# Mutating a nanobody against an acylphosphatase

The starting design was a nanobody (VHH) modelled against a helix and a neighbouring strand of an acylphosphatase from Planctomycetota.

Target sequence: MSQSRYDIRFTGRVQGVGFRMTAQRVARDYTVAGWVRNEPDGSVRCVTEGETSELDRFVEAVQHAMAGNIQDTQIQRSTATGEFTEFSIRH

Starting design: EVQLVESGGRLVRTGGSLRLSCAASGRTFSDYSMGWFRQAPGKEREVVAAISRKTDYTWHADFVKGRFTISRDNAKNTVYLQMNSLKPEDTAVYYCAAARLLYQRDSQYDYWGQGTQVTVSS

The predicted pose of the binder on its target:
Amino acid sequence: MSQSRYDIRFTGRVQGVGFRMTAQRVARDYTVAGWVRNEPDGSVRCVTEGETSELDRFVEAVQHAMAGNIQDTQIQRSTATGEFTEFSIRH
Amino acid sequence: EVQLVESGGRLVRTGGSLRLSCAASGRTFSDYSMGWFRQAPGKEREVVAAISRKTDYTWHADFVKGRFTISRDNAKNTVYLQMNSLKPEDTAVYYCAAARLLYQRDSQYDYWGQGTQVTVSS
Repeated sequence: MSQSRYDIRFTGRVQGVGFRMTAQRVARDYTVAGWVRNEPDGSVRCVTEGETSELDRFVEAVQHAMAGNIQDTQIQRSTATGEFTEFSIRH
Repeated sequence: EVQLVESGGRLVRTGGSLRLSCAASGRTFSDYSMGWFRQAPGKEREVVAAISRKTDYTWHADFVKGRFTISRDNAKNTVYLQMNSLKPEDTAVYYCAAARLLYQRDSQYDYWGQGTQVTVSS
């Protein structure tokens, strides 16, 4: 089975609210790897790889944890590259 | 595959209340997040509210917060939109939609109902 890559953009009140730390904490509960970063336009970008069901559960858990802060979630899906071994915060 | 049928749309007066229902067919209803969208004549379709597969996470657009509440009953395969304090600008066709994740964009939803008309008179 091939693994998937989600390139995720969260918009809303998502910077300066502990979003990246929350995403990293949530990622520990799932078999996913990648990174999360604040973007200059005020969004948070998250690129992560794993089995599709694990990725869906990871996204749901982040949405639940940050429910009051998210106005929009966009996901672009592709085949995983296999390049990630952990889930990190990028600056 | 999921088939969705909205009901409950009608004419109501400003300040009134209305509950919309969306019946889903299929034993996989609990695997889907559900959304309510609306479209007024000449306007783009816009998200109103959404609810995750589990009832713990709901999202509401700012223009309906405090007035509309989305909910679901997985035993009845039904999602609801409780609409209070209705205004003429809420006049639209309301659509129910399903996707595997909660999204705020209509392009992310896989299954759609045919819509139910809500008209709010002044």

In the binder's CDR2 loop, R53 formed a salt bridge with target E60, Y57 lay against the helix, and W59 reached target I70 and Q71. In CDR3, L101 and L102 met the helix, while Y103, Q104 and R105 followed the strand from target Q71 to R77. Numbering is sequential along each chain, not by an antibody scheme.

All structures and outcomes here were computed, not measured in an assay. Each round mutated the best design so far, called the reference.

## Round 1: Y103I

Binder Y103 rested on target I75 and hydrogen-bonded to target R77. The Y103I variant was predicted to lose much of its affinity. It had no reliable placement, perhaps because isoleucine lacks tyrosine's reach and hydroxyl.

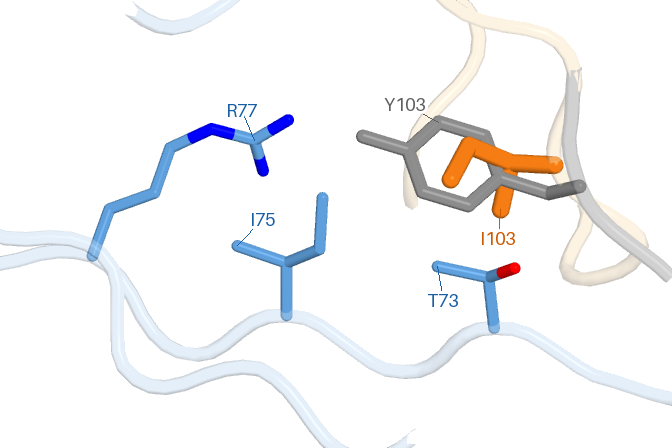
Y103I near target T73, I75 and R77, with the old side chain gray, the new one orange and target residues blue. Here and below, any dashes link polar atoms that lie close in one sampled model; the discussion ignores those that don't recur across predictions.

## Round 2: R105Y

Binder R105 lay against target D72 and Q74, forming a salt bridge and a hydrogen bond, respectively. Variant R105Y showed a large loss in computed affinity. No dependable pose emerged, and neutral tyrosine could not have kept the salt bridge.

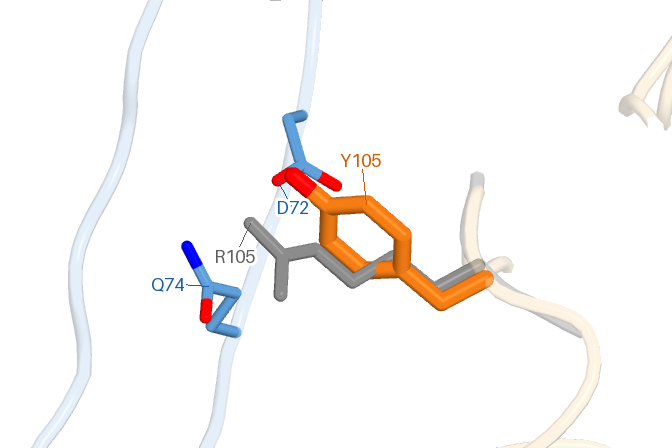
R105Y overlaid on the reference pose, with target D72 and Q74.

## Round 3: Y103W

Tryptophan replaced the binder tyrosine touching target I75 and R77. Compared with the reference, Y103W was predicted to reduce affinity greatly. The complex was uncertain, but the result suggests that aromatic character alone was insufficient.

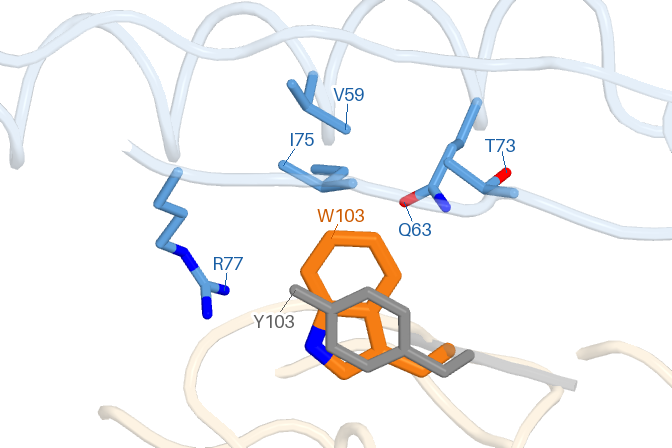
Y103W among target V59, Q63, T73, I75 and R77.

## Round 4: W59L/R100T

Binder W59 touched target Q71 and hydrogen-bonded to the backbone of target I70, while binder R100 only grazed target E60. The predicted consequence of W59L/R100T for complex formation was a large loss. The binder could not be placed with confidence, and neither mutation could be blamed alone.

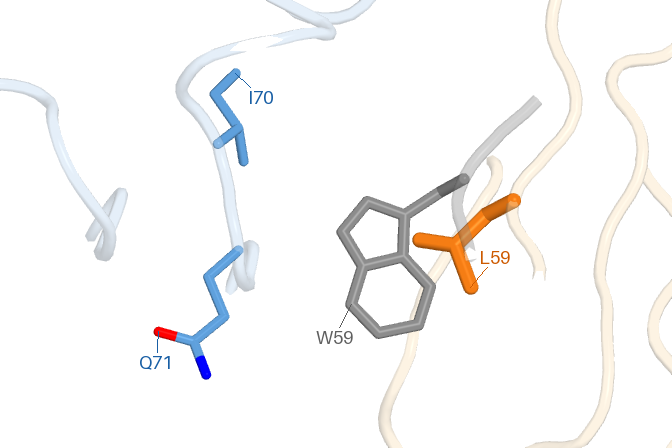
W59L beside target I70 and Q71.

## Round 5: Y57L/D106E

Binder Y57 leaned on target Q63 and A67, whereas binder D106 had no lasting contact. When Y57L/D106E was applied, modelled binding strengthened, and the variant became the reference.

L57 sat against target Q63 and H64, E106 still had no steady partner, and binder W59 lost its backbone hydrogen bond. Leucine may have fitted the helix better than the larger ring, although this round did not separate the mutations.

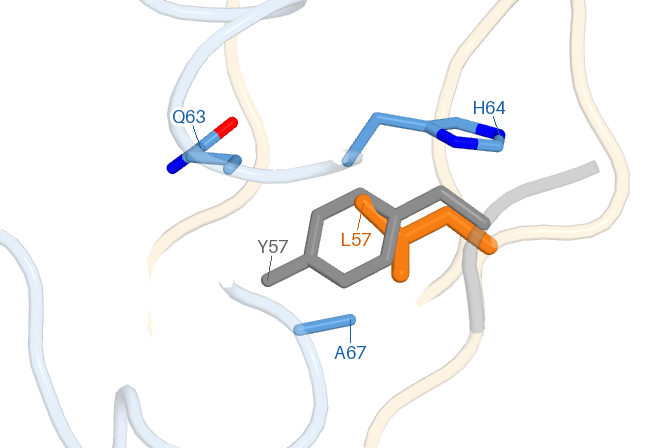
Y57L beside target Q63, H64 and A67.

## Round 6: R100V

In the new reference, binder R100 formed a salt bridge with target D56. The R100V variant was predicted to gain affinity and was carried forward.

Valine packed against the same aspartate. An exposed salt bridge can repay little of the cost of desolvating and ordering arginine, which may explain why a compact side chain did better.

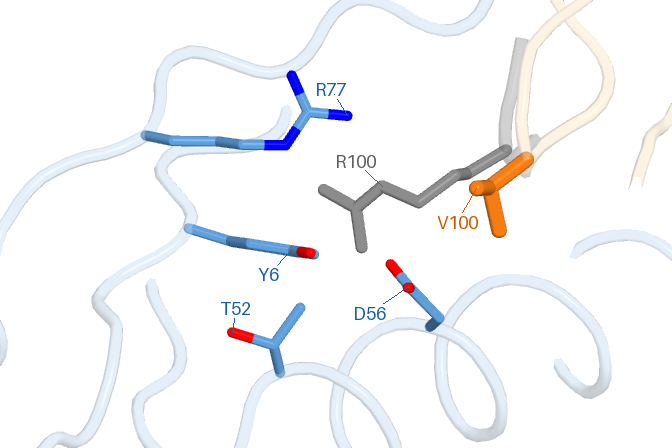
R100V with target Y6, T52, D56 and R77.

## Round 7: Q108R

Binder Q108 touched target Q74. Variant Q108R, assessed against the target, showed a steep fall in predicted affinity. Its position was unresolved, so repulsion from target R77 is only a possible cause.

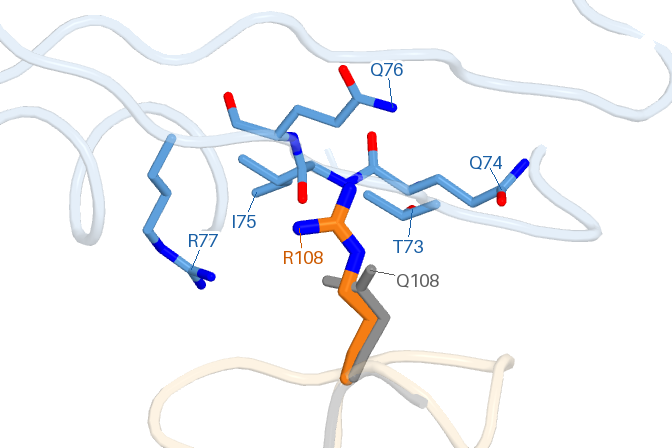
Q108R overlaid on the reference pose, along target T73 to R77.

## Round 8: D56S/L101Y

The binder's D56 touched and hydrogen-bonded to target H64, and binder L101 nestled against the target's D56, V59 and E60. Relative to the reference, D56S/L101Y was predicted to reduce affinity sharply. No credible arrangement was found. Serine may have lost the bond, or tyrosine may have crowded the helix.

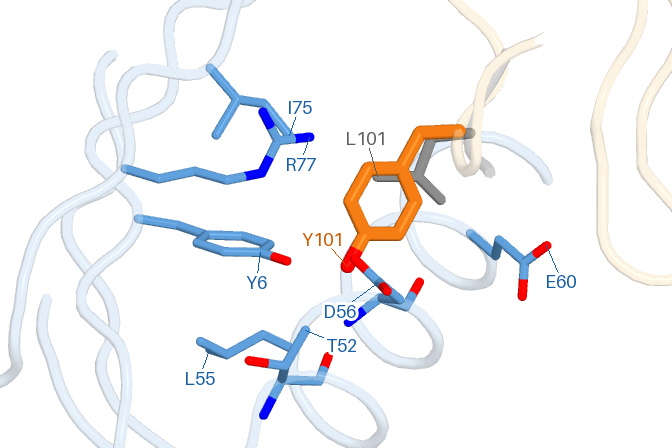
L101Y overlaid on the reference pose, with target residues including L55, D56 and E60.

## Round 9: K54N/V100K

Binder K54 had no persistent contact, and binder V100 rested on target D56. For K54N/V100K, the computed effect on complex formation was a large loss, leaving the pose in doubt. A long cation at position 100 may again have been unfavorable, but K54N could have contributed.

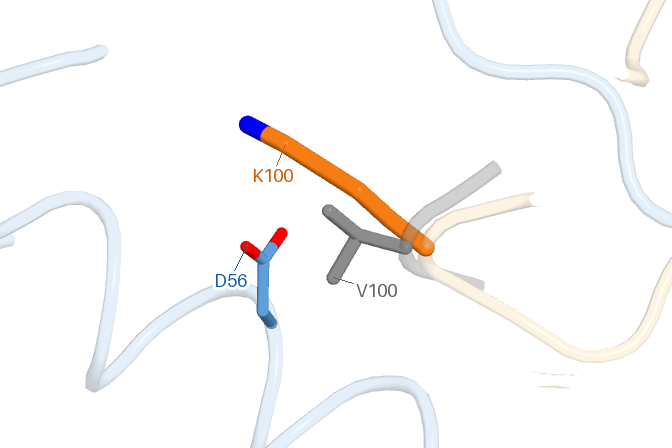
V100K beside target D56.

## Round 10: D56H/L102N

Binder D56 hydrogen-bonded to target H64, as did the backbone of binder L102 to target Q63. With D56H/L102N applied, binding was expected to weaken greatly. The model gave no trustworthy complex, and either mutation might have disturbed these bonds to the helix.

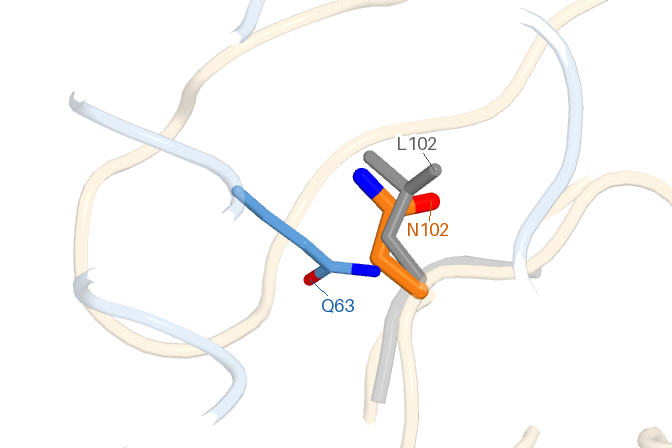
L102N overlaid on the reference pose, with target Q63.

## Round 11: L101R/Q104L

Binder L101 covered target D56, V59 and E60. Binder Q104 lay along target Q71 and D72 and hydrogen-bonded to the backbone of target T73. The L101R/Q104L variant was predicted to lose affinity heavily and had no settled pose. Burying a charge near target V59 or removing the glutamine amide could each have been costly.

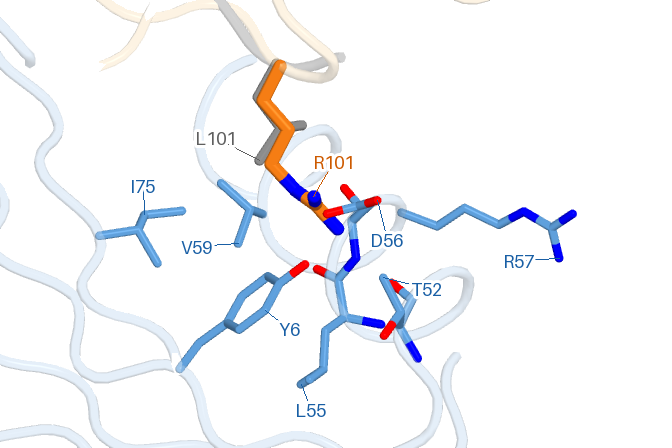
L101R overlaid on the reference pose, with target residues including D56, R57 and V59.

## Round 12: L102T/Y103I

Binder L102 bonded through its backbone to target Q63, and binder Y103 engaged target T73, I75 and R77. Variant L102T/Y103I showed a large drop in computed affinity, without a reliable geometry. Y103I had been damaging alone, so this revealed little about threonine.

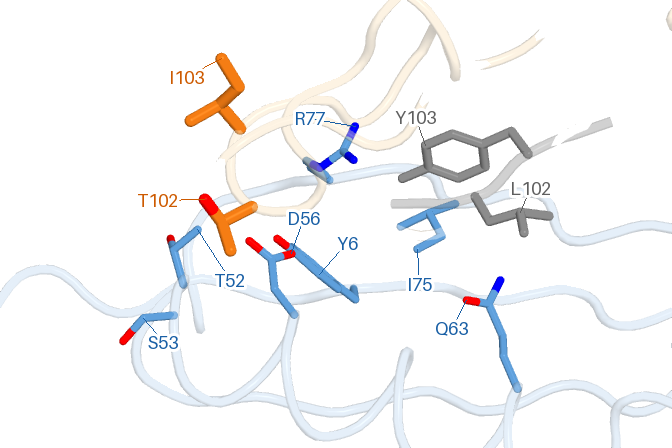
L102T/Y103I overlaid on the reference pose, with target residues including Q63, I75 and R77.

## Round 13: K54T/V100Y

Binder K54 lacked a regular partner, while binder V100 touched target D56. Compared with the reference, K54T/V100Y was predicted to reduce affinity severely. Its contacts could not be assigned. Tyrosine may have been too bulky, though its effect was not isolated.

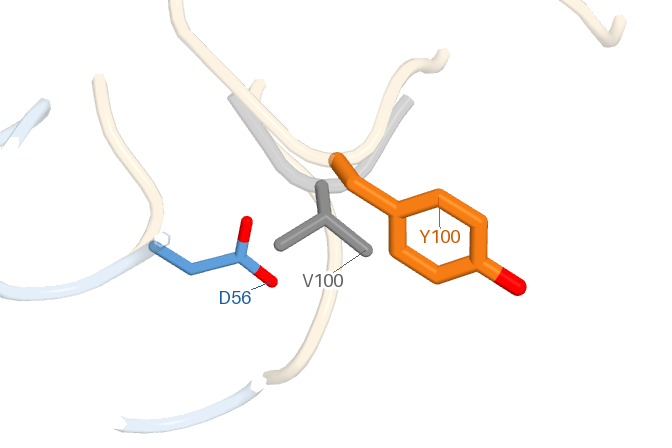
V100Y beside target D56.

## Round 14: L57V

Binder L57 spanned target Q63 and H64. The predicted consequence of L57V for binding was a loss. Valine kept only the H64 contact, suggesting that it was too short to reach both.

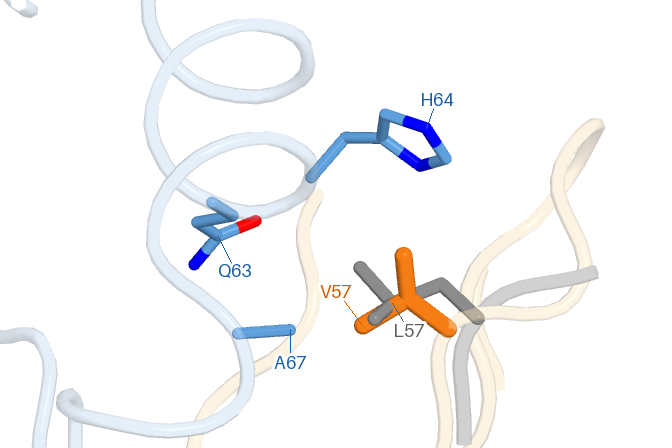
L57V beside target Q63, H64 and A67.

## Round 15: L102R

Binder L102 met target Q63 through a backbone hydrogen bond. When L102R was applied, modelled binding weakened drastically, and no clear pose remained. Arginine has the same backbone, so that contact did not explain the result.

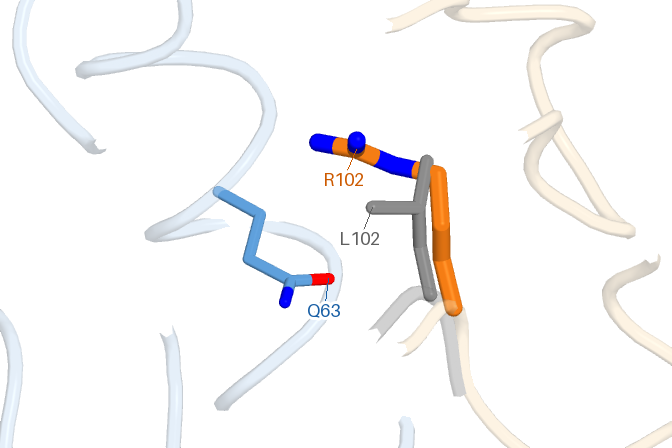
L102R overlaid on the reference pose, with target Q63.

## Round 16: V100H/Q104H

Binder V100 touched target D56, and binder Q104 contacted target Q71, D72 and the T73 backbone. The V100H/Q104H variant was expected to lose much of its affinity. Its placement was doubtful, and a rigid imidazole might have fitted poorly at either site.

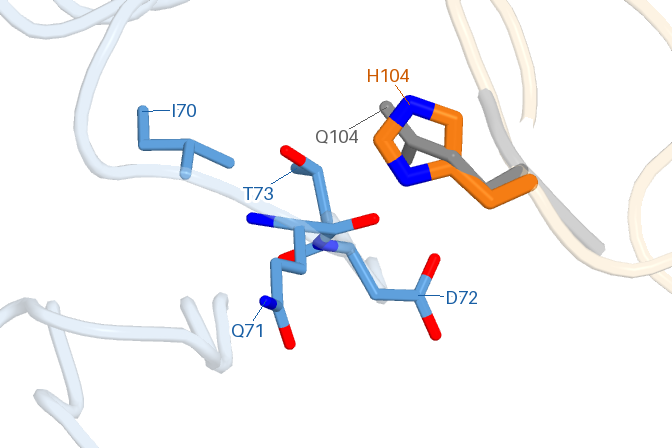
Q104H beside target I70, Q71, D72 and T73.

## Round 17: R105K

Binder R105 paired with target D72 and hydrogen-bonded to target Q74. Variant R105K showed a large loss in predicted affinity.

Lysine still lay against both residues but made neither polar interaction, and a new contact between binder L57 and target A67 did not compensate. Together with R105Y, this suggests that the site needed arginine's guanidinium group, beyond charge or bulk alone.

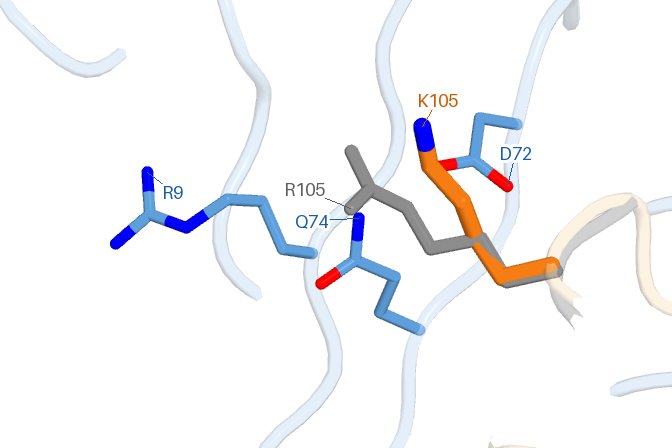
R105K with target R9, D72 and Q74.

## Round 18: E106D

Binder E106 had no stable target contact, and this mutation restored the starting aspartate. Compared with the reference, E106D was predicted to enhance affinity, and it was kept.

D106 likewise had no steady partner, and binder L57 lost its contact with target H64, so the contacts did not explain the gain. The result did suggest that Y57L drove the improvement in round 5.

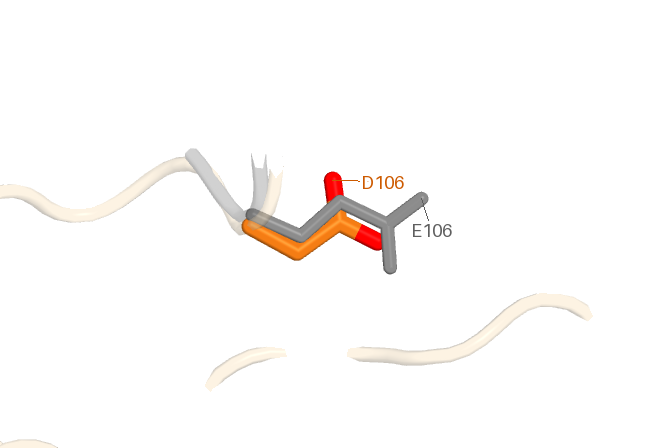
E106D, with no target residue close enough to draw.

## Round 19: L102F

Binder L102 still made its backbone hydrogen bond to target Q63. The computed effect of L102F on complex formation was a large loss, with no convincing pose. Since both phenylalanine and arginine fared badly, leucine's shape may have supported the loop's conformation.

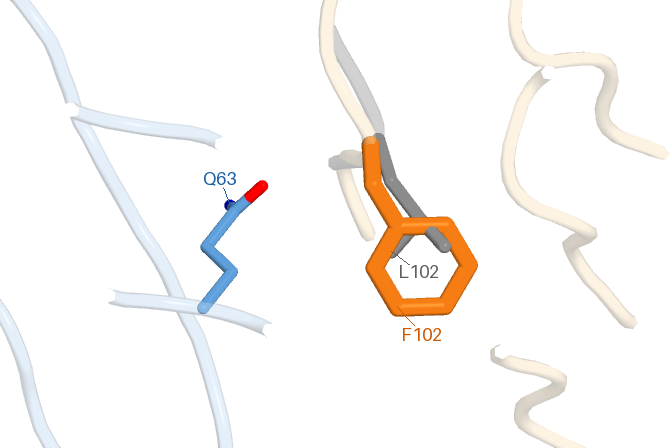
L102F beside target Q63.

## What the target wants from a binder

The best design came from round 18. It differed from the start by Y57L/R100V, had a confidently modelled interface and was predicted to bind far better.

Final design: EVQLVESGGRLVRTGGSLRLSCAASGRTFSDYSMGWFRQAPGKEREVVAAISRKTDLTWHADFVKGRFTISRDNAKNTVYLQMNSLKPEDTAVYYCAAAVLLYQRDSQYDYWGQGTQVTVSS

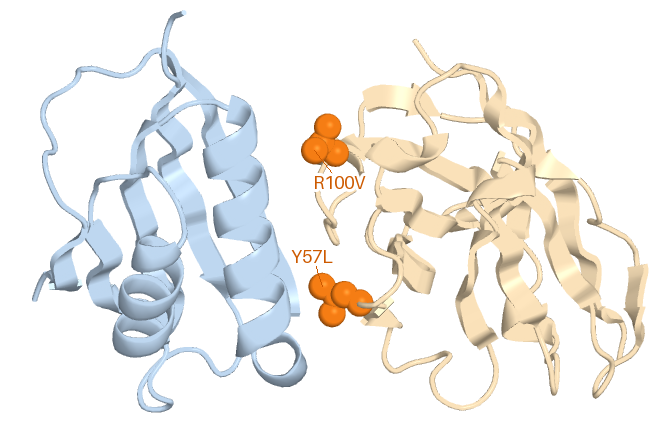
The final complex, with the target pale blue, the binder pale orange and side chains differing from the start as orange spheres.

The predictions favor a CDR3 that hydrogen-bonds along the target strand. Binder position 103 prefers tyrosine, covering target T73 and I75 and bonding to R77. Binder position 105 prefers arginine, pairing with target D72 despite the nearby positive charge of target R9. Binder Q104 and Q108 bond to the target backbone at T73 and I75, although Q104 was never changed alone.

Along the helix, the predictions favor modest aliphatic side chains on the binder: L57 against target Q63, V100 against target D56, and L101 across target D56, V59 and E60, the last tested only in paired mutations. Leucine is also favored at binder position 102, whose backbone meets target Q63. Binder R53 retained its salt bridge to target E60 but was never varied.

The predictions argue against shortening binder L57, placing arginine at binder positions 100, 102 or 108, and assuming that similar residues are interchangeable: Y103W, R105K and L102F each carried a large computed penalty.